The target is a DNA-binding MarR family transcriptional regulator from Actinomycetes.

Target sequence: MPENRTRAAVRAWESVFRLQATLLRAFAAQDVWSGLSVREYDVLYTLARCGGRSRLGELSEEVYLPQPSLSRLVDRLAAQGLLTREPDPRDGRGVVVVLTDPGAARQREIGGRHAAGIARAFEALTPAELAELTRLCAKALRG

Starting binder sequence: NPPTEDELRELRILFAERHMLDMELDAVYKSGKYSDEERERRMQSISNQIDEVDRQIAEVLLR

The predicted pose of the binder on its target:
Amino acid sequence: MPENRTRAAVRAWESVFRLQATLLRAFAAQDVWSGLSVREYDVLYTLARCGGRSRLGELSEEVYLPQPSLSRLVDRLAAQGLLTREPDPRDGRGVVVVLTDPGAARQREIGGRHAAGIARAFEALTPAELAELTRLCAKALRG
Amino acid sequence: NPPTEDELRELRILFAERHMLDMELDAVYKSGKYSDEERERRMQSISNQIDEVDRQIAEVLLR
């Protein structure tokens, strides 16, 4: 009994991983990221969602990366002119990350291609099946 | 074309290594047992490993 449940859980995990890897390959082949890494895009997307600026520590939590990993991405994106680092006026050692106009334009362009790619990848699923997939994932995460 | 079974195995290993390197980088960043110079040197070494793993992930995805 427990072994059968365990096997089913492993198969579910493998299916999710296979789906993710397949989609990432498809996005790479379609040049969805336009020269950015997936993580670099996630930083731009998250900044846009936060109104175009965020404290580095808060952004770190939102993108689920330790601050040193995030700082590396921020430096690369800043070198491309897509965001800037500014001193935090309320914390002399703090940093605020600010999306530039080119960064916002880049985020919107990539976001459009990404959403279209997702829609194509899931076109074999009905809206009801998509809603059920979303529900099951949320249930598993509440654990 | 979907990744082959071998490519899925490669990606699984690379994603796990990438995660472990993020955790290691954070641990070094937070540690109180290194001088500033030693911390920077260790963080740079881990960052180089992250770059190499990211390159390998991209290579598998673009096959």

All structures and outcomes described here are computed predictions, and none has been measured.

## Mutant 1

Prediction: R12L/Y29L in the binder greatly weakens binding. In the baseline's first helix, R12 lies against target W13 and F17 and forms a salt bridge with E14, while Y29 rests on target P68. Leucine offers neither the charge nor the ring, and the mutant cannot be placed reliably.

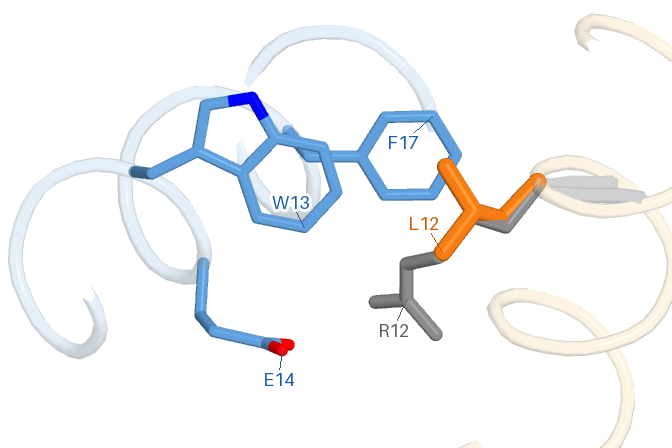
R12L, laid onto the earlier pose, near target W13, E14 and F17, with old side chains gray, new ones orange and target residues blue. The close-ups each come from a single predicted structure, whose polar contacts are dashed; the description keeps to bonds found in a majority of the models.

## Mutant 2

The bottom line on R12S/L25Q is much poorer predicted binding. Serine is too short to replace R12, and glutamine puts a polar group where first-helix L25 meets target P68. Either could matter, but the pose is uncertain.

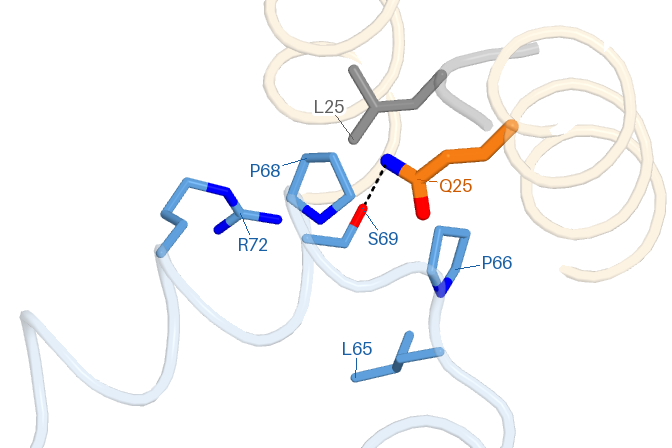
L25Q near target L65, P66, P68, S69 and R72.

## Mutant 3

With R12V/R63W, affinity is expected to decrease. Valine cannot pair with target E14, while tryptophan replaces a terminal arginine that only grazes target R25. No dependable pose emerges to separate their effects.

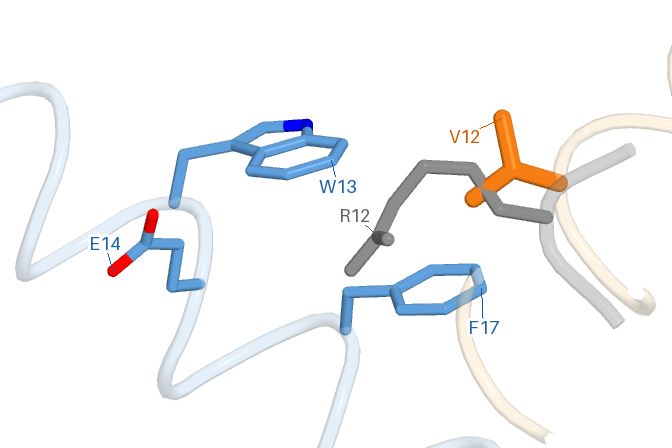
R12V near target W13, E14 and F17.

## Mutant 4

It would seem that I46V/D54E leaves predicted affinity much higher. Neither second-helix position has a lasting target contact beforehand, and V46 still has none. E54 forms a salt bridge with target R39, and binder R18 now also lies against R39. Glutamate's extra reach is a plausible cause, although I46V may contribute. Both edits enter the baseline.

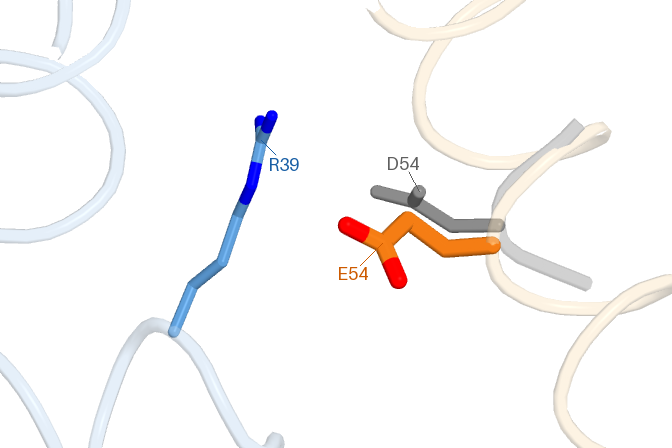
D54E near target R39.

## Mutant 5

If tested, L11I/Y29P is expected to fall far behind the baseline. In the first helix, L11 only brushes target F17 and A21, whereas I11 sits against F17. P29 loses the tyrosine's contact with target P68 and, as a proline, may also distort the helix.

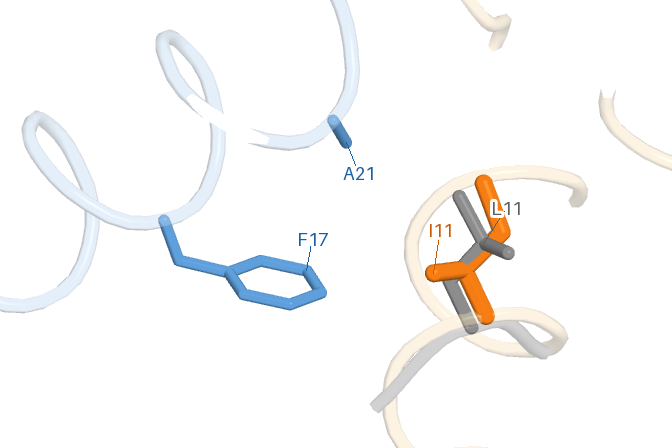
L11I near target F17 and A21.

## Mutant 6

Prediction: L8F/L25I in the binder sharply weakens binding. In the first helix, L8 fits against target F17 and R18, and L25 against target P68 and S69. Both replacements remain hydrophobic, suggesting that shape matters, but the mutant's placement is unreliable.

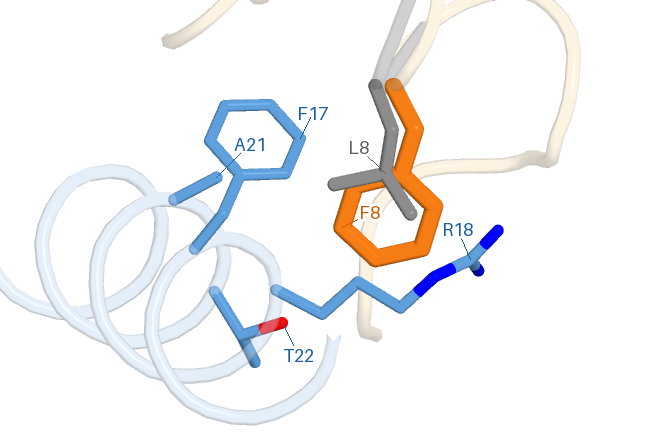
L8F near target F17, R18, A21 and T22.

## Mutant 7

For F15L/M23F, the bottom line is far poorer modelled binding. Both lie in the first helix, where L15 retains the contact with target F17 but F23 loses methionine's contact with target P66. Binder D22 also leaves P66, and binder R18 and E54 lose their grip on target R39. The rigid ring may fit less well than flexible methionine.

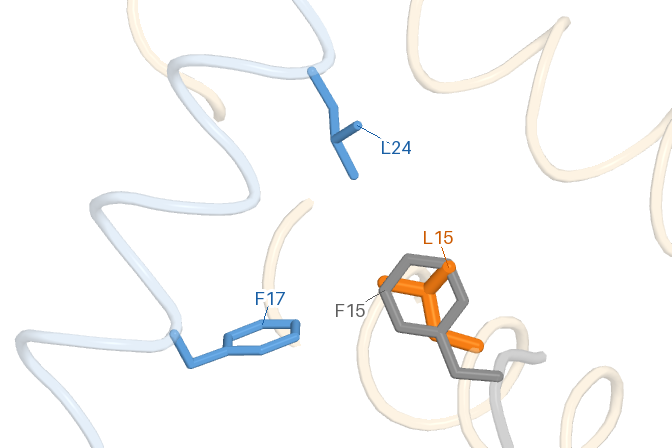
F15L near target F17 and L24.

## Mutant 8

In the event of E5L/E54R, predicted affinity drops steeply. The baseline's E5, early in the first helix, pairs with target R18, and E54 pairs with target R39. The edits remove both acids and probably introduce repulsion near R39, though the new pose is unresolved.

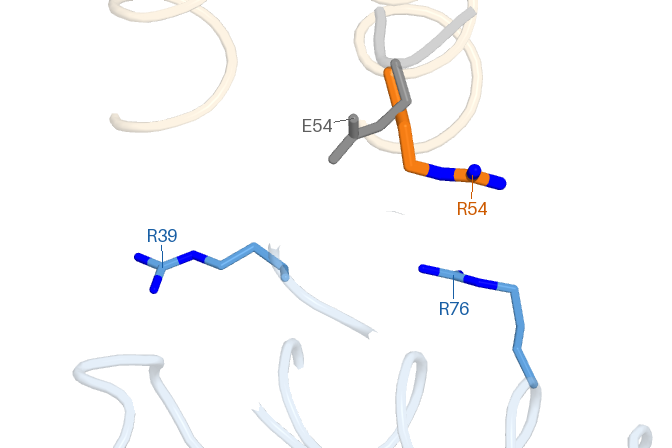
E54R near target R39 and R76.

## Mutant 9

P3I/D26V appears to leave computed affinity much lower. In the N-terminal loop, P3 touches target A21, T22 and R25, and I3 loses T22. In the first helix, V26 keeps aspartate's contact with target P66 but loses P68. Binder D22 and M23 also leave P66, and D22 loses its salt bridge with target R39, suggesting a wider loosening.

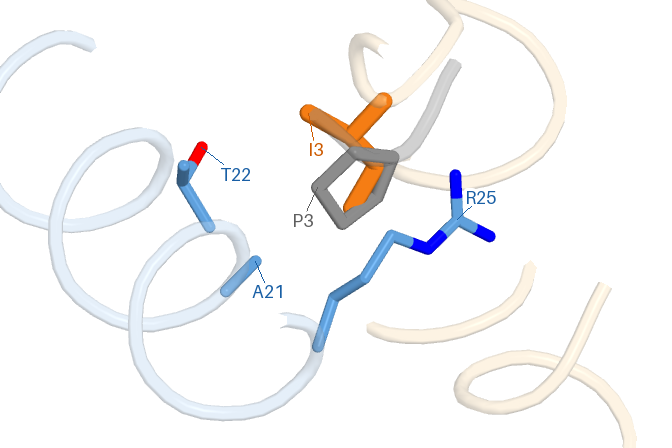
P3I near target A21, T22 and R25.

## Mutant 10

N1S/A58Q is predicted to come out about level with the baseline, which is retained. Terminal S1 keeps the hydrogen bond that N1 makes with target R25, consistent with its being a backbone interaction. In the second helix, Q58 only skims target A28, where alanine has no lasting contact.

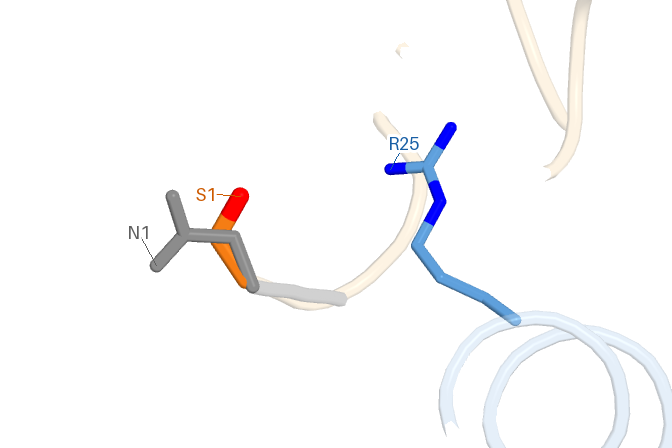
N1S near target R25.

## Mutant 11

Prediction: R12Y/A27E in the binder substantially weakens binding. Tyrosine might cover target F17 but cannot replace the salt bridge with target E14. First-helix A27 has no persistent target contact, so R12Y is the likelier cause, though the mutant's pose is doubtful.

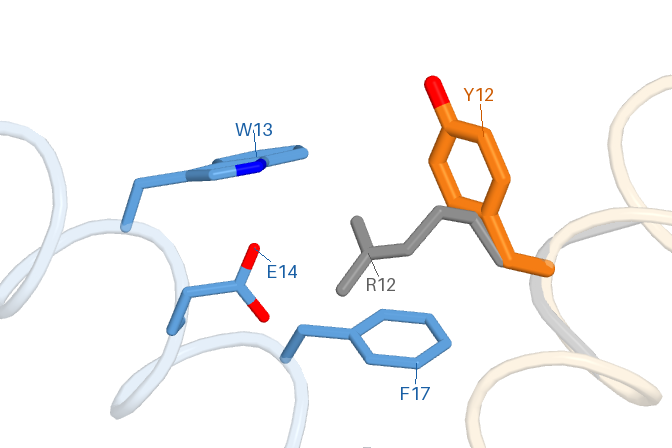
R12Y, laid onto the earlier pose, near target W13, E14 and F17.

## Mutant 12

The predicted bottom line on R12N/S47E is much poorer binding. N12 still touches target F17 but loses E14. In the second helix, E47 exchanges serine's hydrogen bonds with target R72 for a salt bridge and bonds to target S69. Binder D22 loses S69 and P66, so the longer glutamate may displace existing interactions.

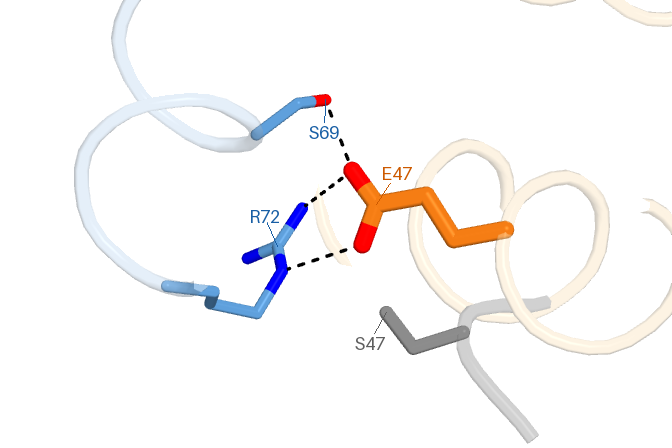
S47E near target S69 and R72.

## Mutant 13

With E17R/L61I, affinity is expected to increase. First-helix position 17 has no sustained target contact before or after. Late in the second helix, I61, like leucine, sits against target L24 and R25 and makes a backbone hydrogen bond with R25. These unchanged contacts do not explain the gain. Both edits join the baseline.

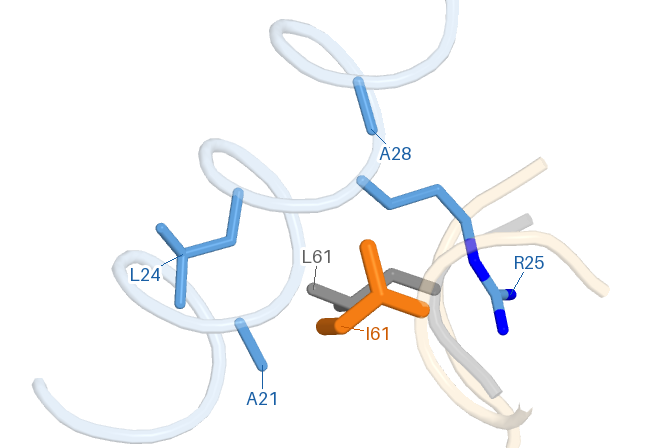
L61I near target A21, L24, R25 and A28.

## Mutant 14

It would seem that N1R/L8N lowers predicted affinity. R1 loses the backbone hydrogen bond to target R25 and scarcely reaches it. Polar N8 keeps leucine's contact with target F17 but loses target R18, and binder I61 no longer nestles against R25. Reduced nonpolar contact may contribute, despite binder L11 and R12 gaining target F17 and W13, respectively.

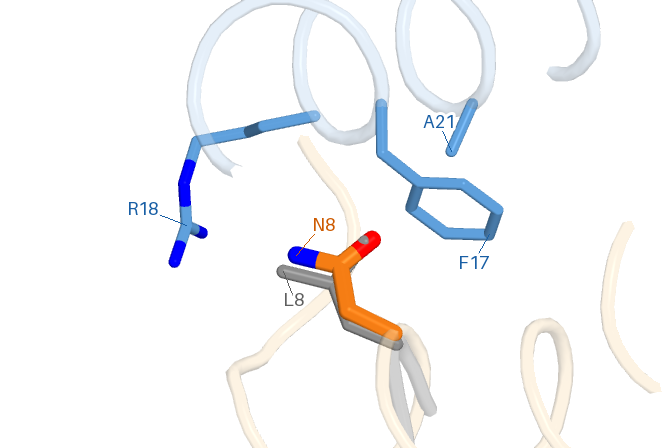
L8N near target F17, R18 and A21.

## Mutant 15

If tested, E7R/R18F is expected to trail the baseline by a wide margin. In the first helix, R7 replaces a salt bridge to target R25 with a like-charge pairing, a plausible penalty, and binder P3 and V60 lose their R25 contacts. F18 keeps arginine's contact with target R39 without the repulsion, but binder E54 abandons R39 for target S37 and R76.

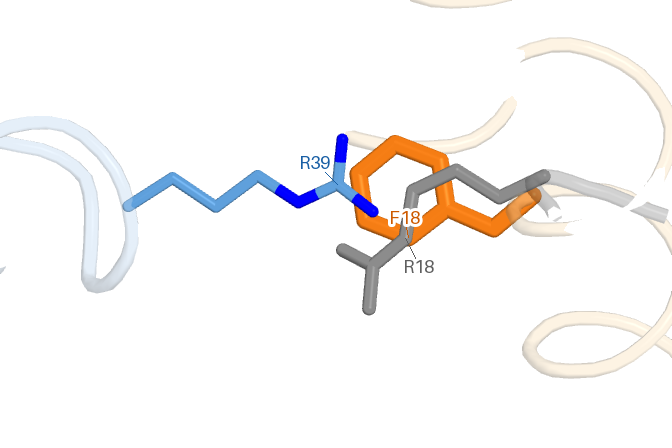
R18F near target R39.

## Mutant 16

Prediction: L25F/Y29K in the binder markedly weakens binding. Both positions leave target P68 as the pose shifts, with F25 meeting target Y64, L65 and P66, and K29 forming a salt bridge with target E61. Binder R18 and D22 lose target R39, and the new contacts apparently fail to compensate.

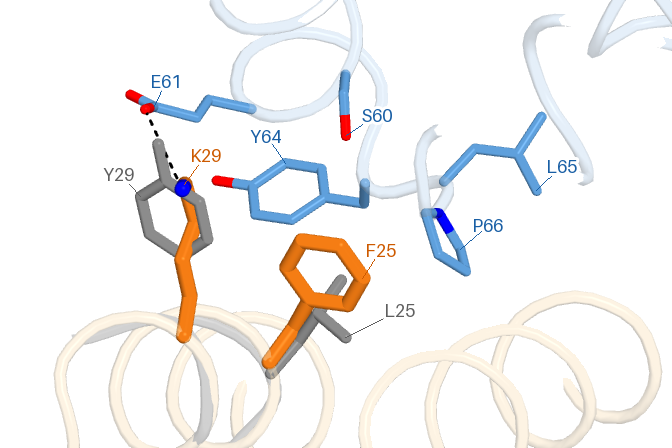
L25F/Y29K, with the old binder laid onto the new pose, near target S60, E61, Y64, L65 and P66.

## Mutant 17

R18V/E54H comes down to far poorer modelled binding. V18 hardly reaches target R39, which the arginine lies against. H54 touches and hydrogen-bonds to R39 but lacks glutamate's salt bridge. Relieving the like-charge pairing seems insufficient to offset these losses.

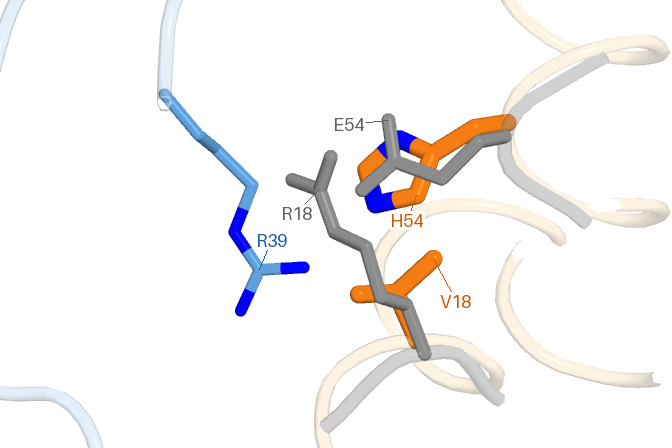
R18V/E54H near target R39.

## Mutant 18

In the event of I50V/R63Y, predicted affinity decreases. Second-helix position 50 only grazes target R72, and terminal position 63 only grazes target R25, both before and after. The contacts leave this result unexplained.

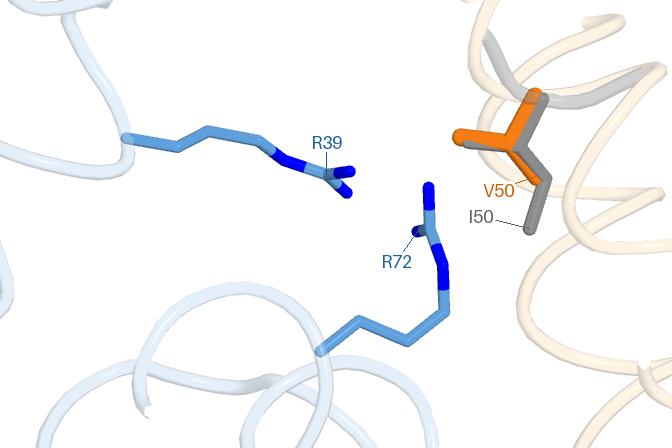
I50V near target R39 and R72.

## Best design and target preferences

The best design is mutant 13, which carries E17R/I46V/D54E/L61I and is predicted to bind far better than the starting binder, with a confidently modelled interface.

Final binder sequence: NPPTEDELRELRILFARRHMLDMELDAVYKSGKYSDEERERRMQSVSNQIDEVERQIAEVILR

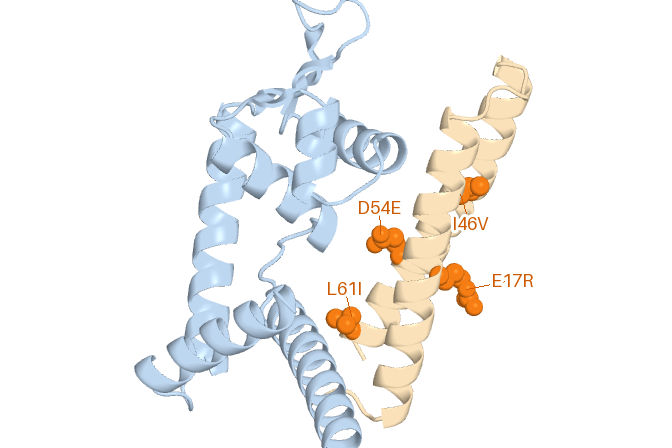
The final complex, with the target pale blue, the binder pale orange and side chains that differ from the start as orange spheres.

The predictions favor acidic binder residues facing the target's arginines: E5 at R18, E7 at R25, D22 and E54 at R39, and D51 at R72 and R76. Binder S47 adds hydrogen bonds to R72, and the backbone near both ends of the binder engages R25.

They also favor closely fitted, largely nonpolar contacts. Binder L8 and F15 cover target F17, binder P3 and I61 meet target R25 and its neighbors, and binder M23, L25, D26 and Y29 cover target P66 and P68. The long arginines at binder positions 12 and 18 appear worth keeping, as every mutant replacing either fares worse, although the final model shows R12 against F17 without its earlier salt bridge.

Changes to avoid include reversing the charge at binder positions 7 and 54, placing bulky rings at 8, 23 or 25, and gaining new contacts at the expense of those with target R39 and P66. Because every edit comes paired with another, these position-level preferences remain inferences.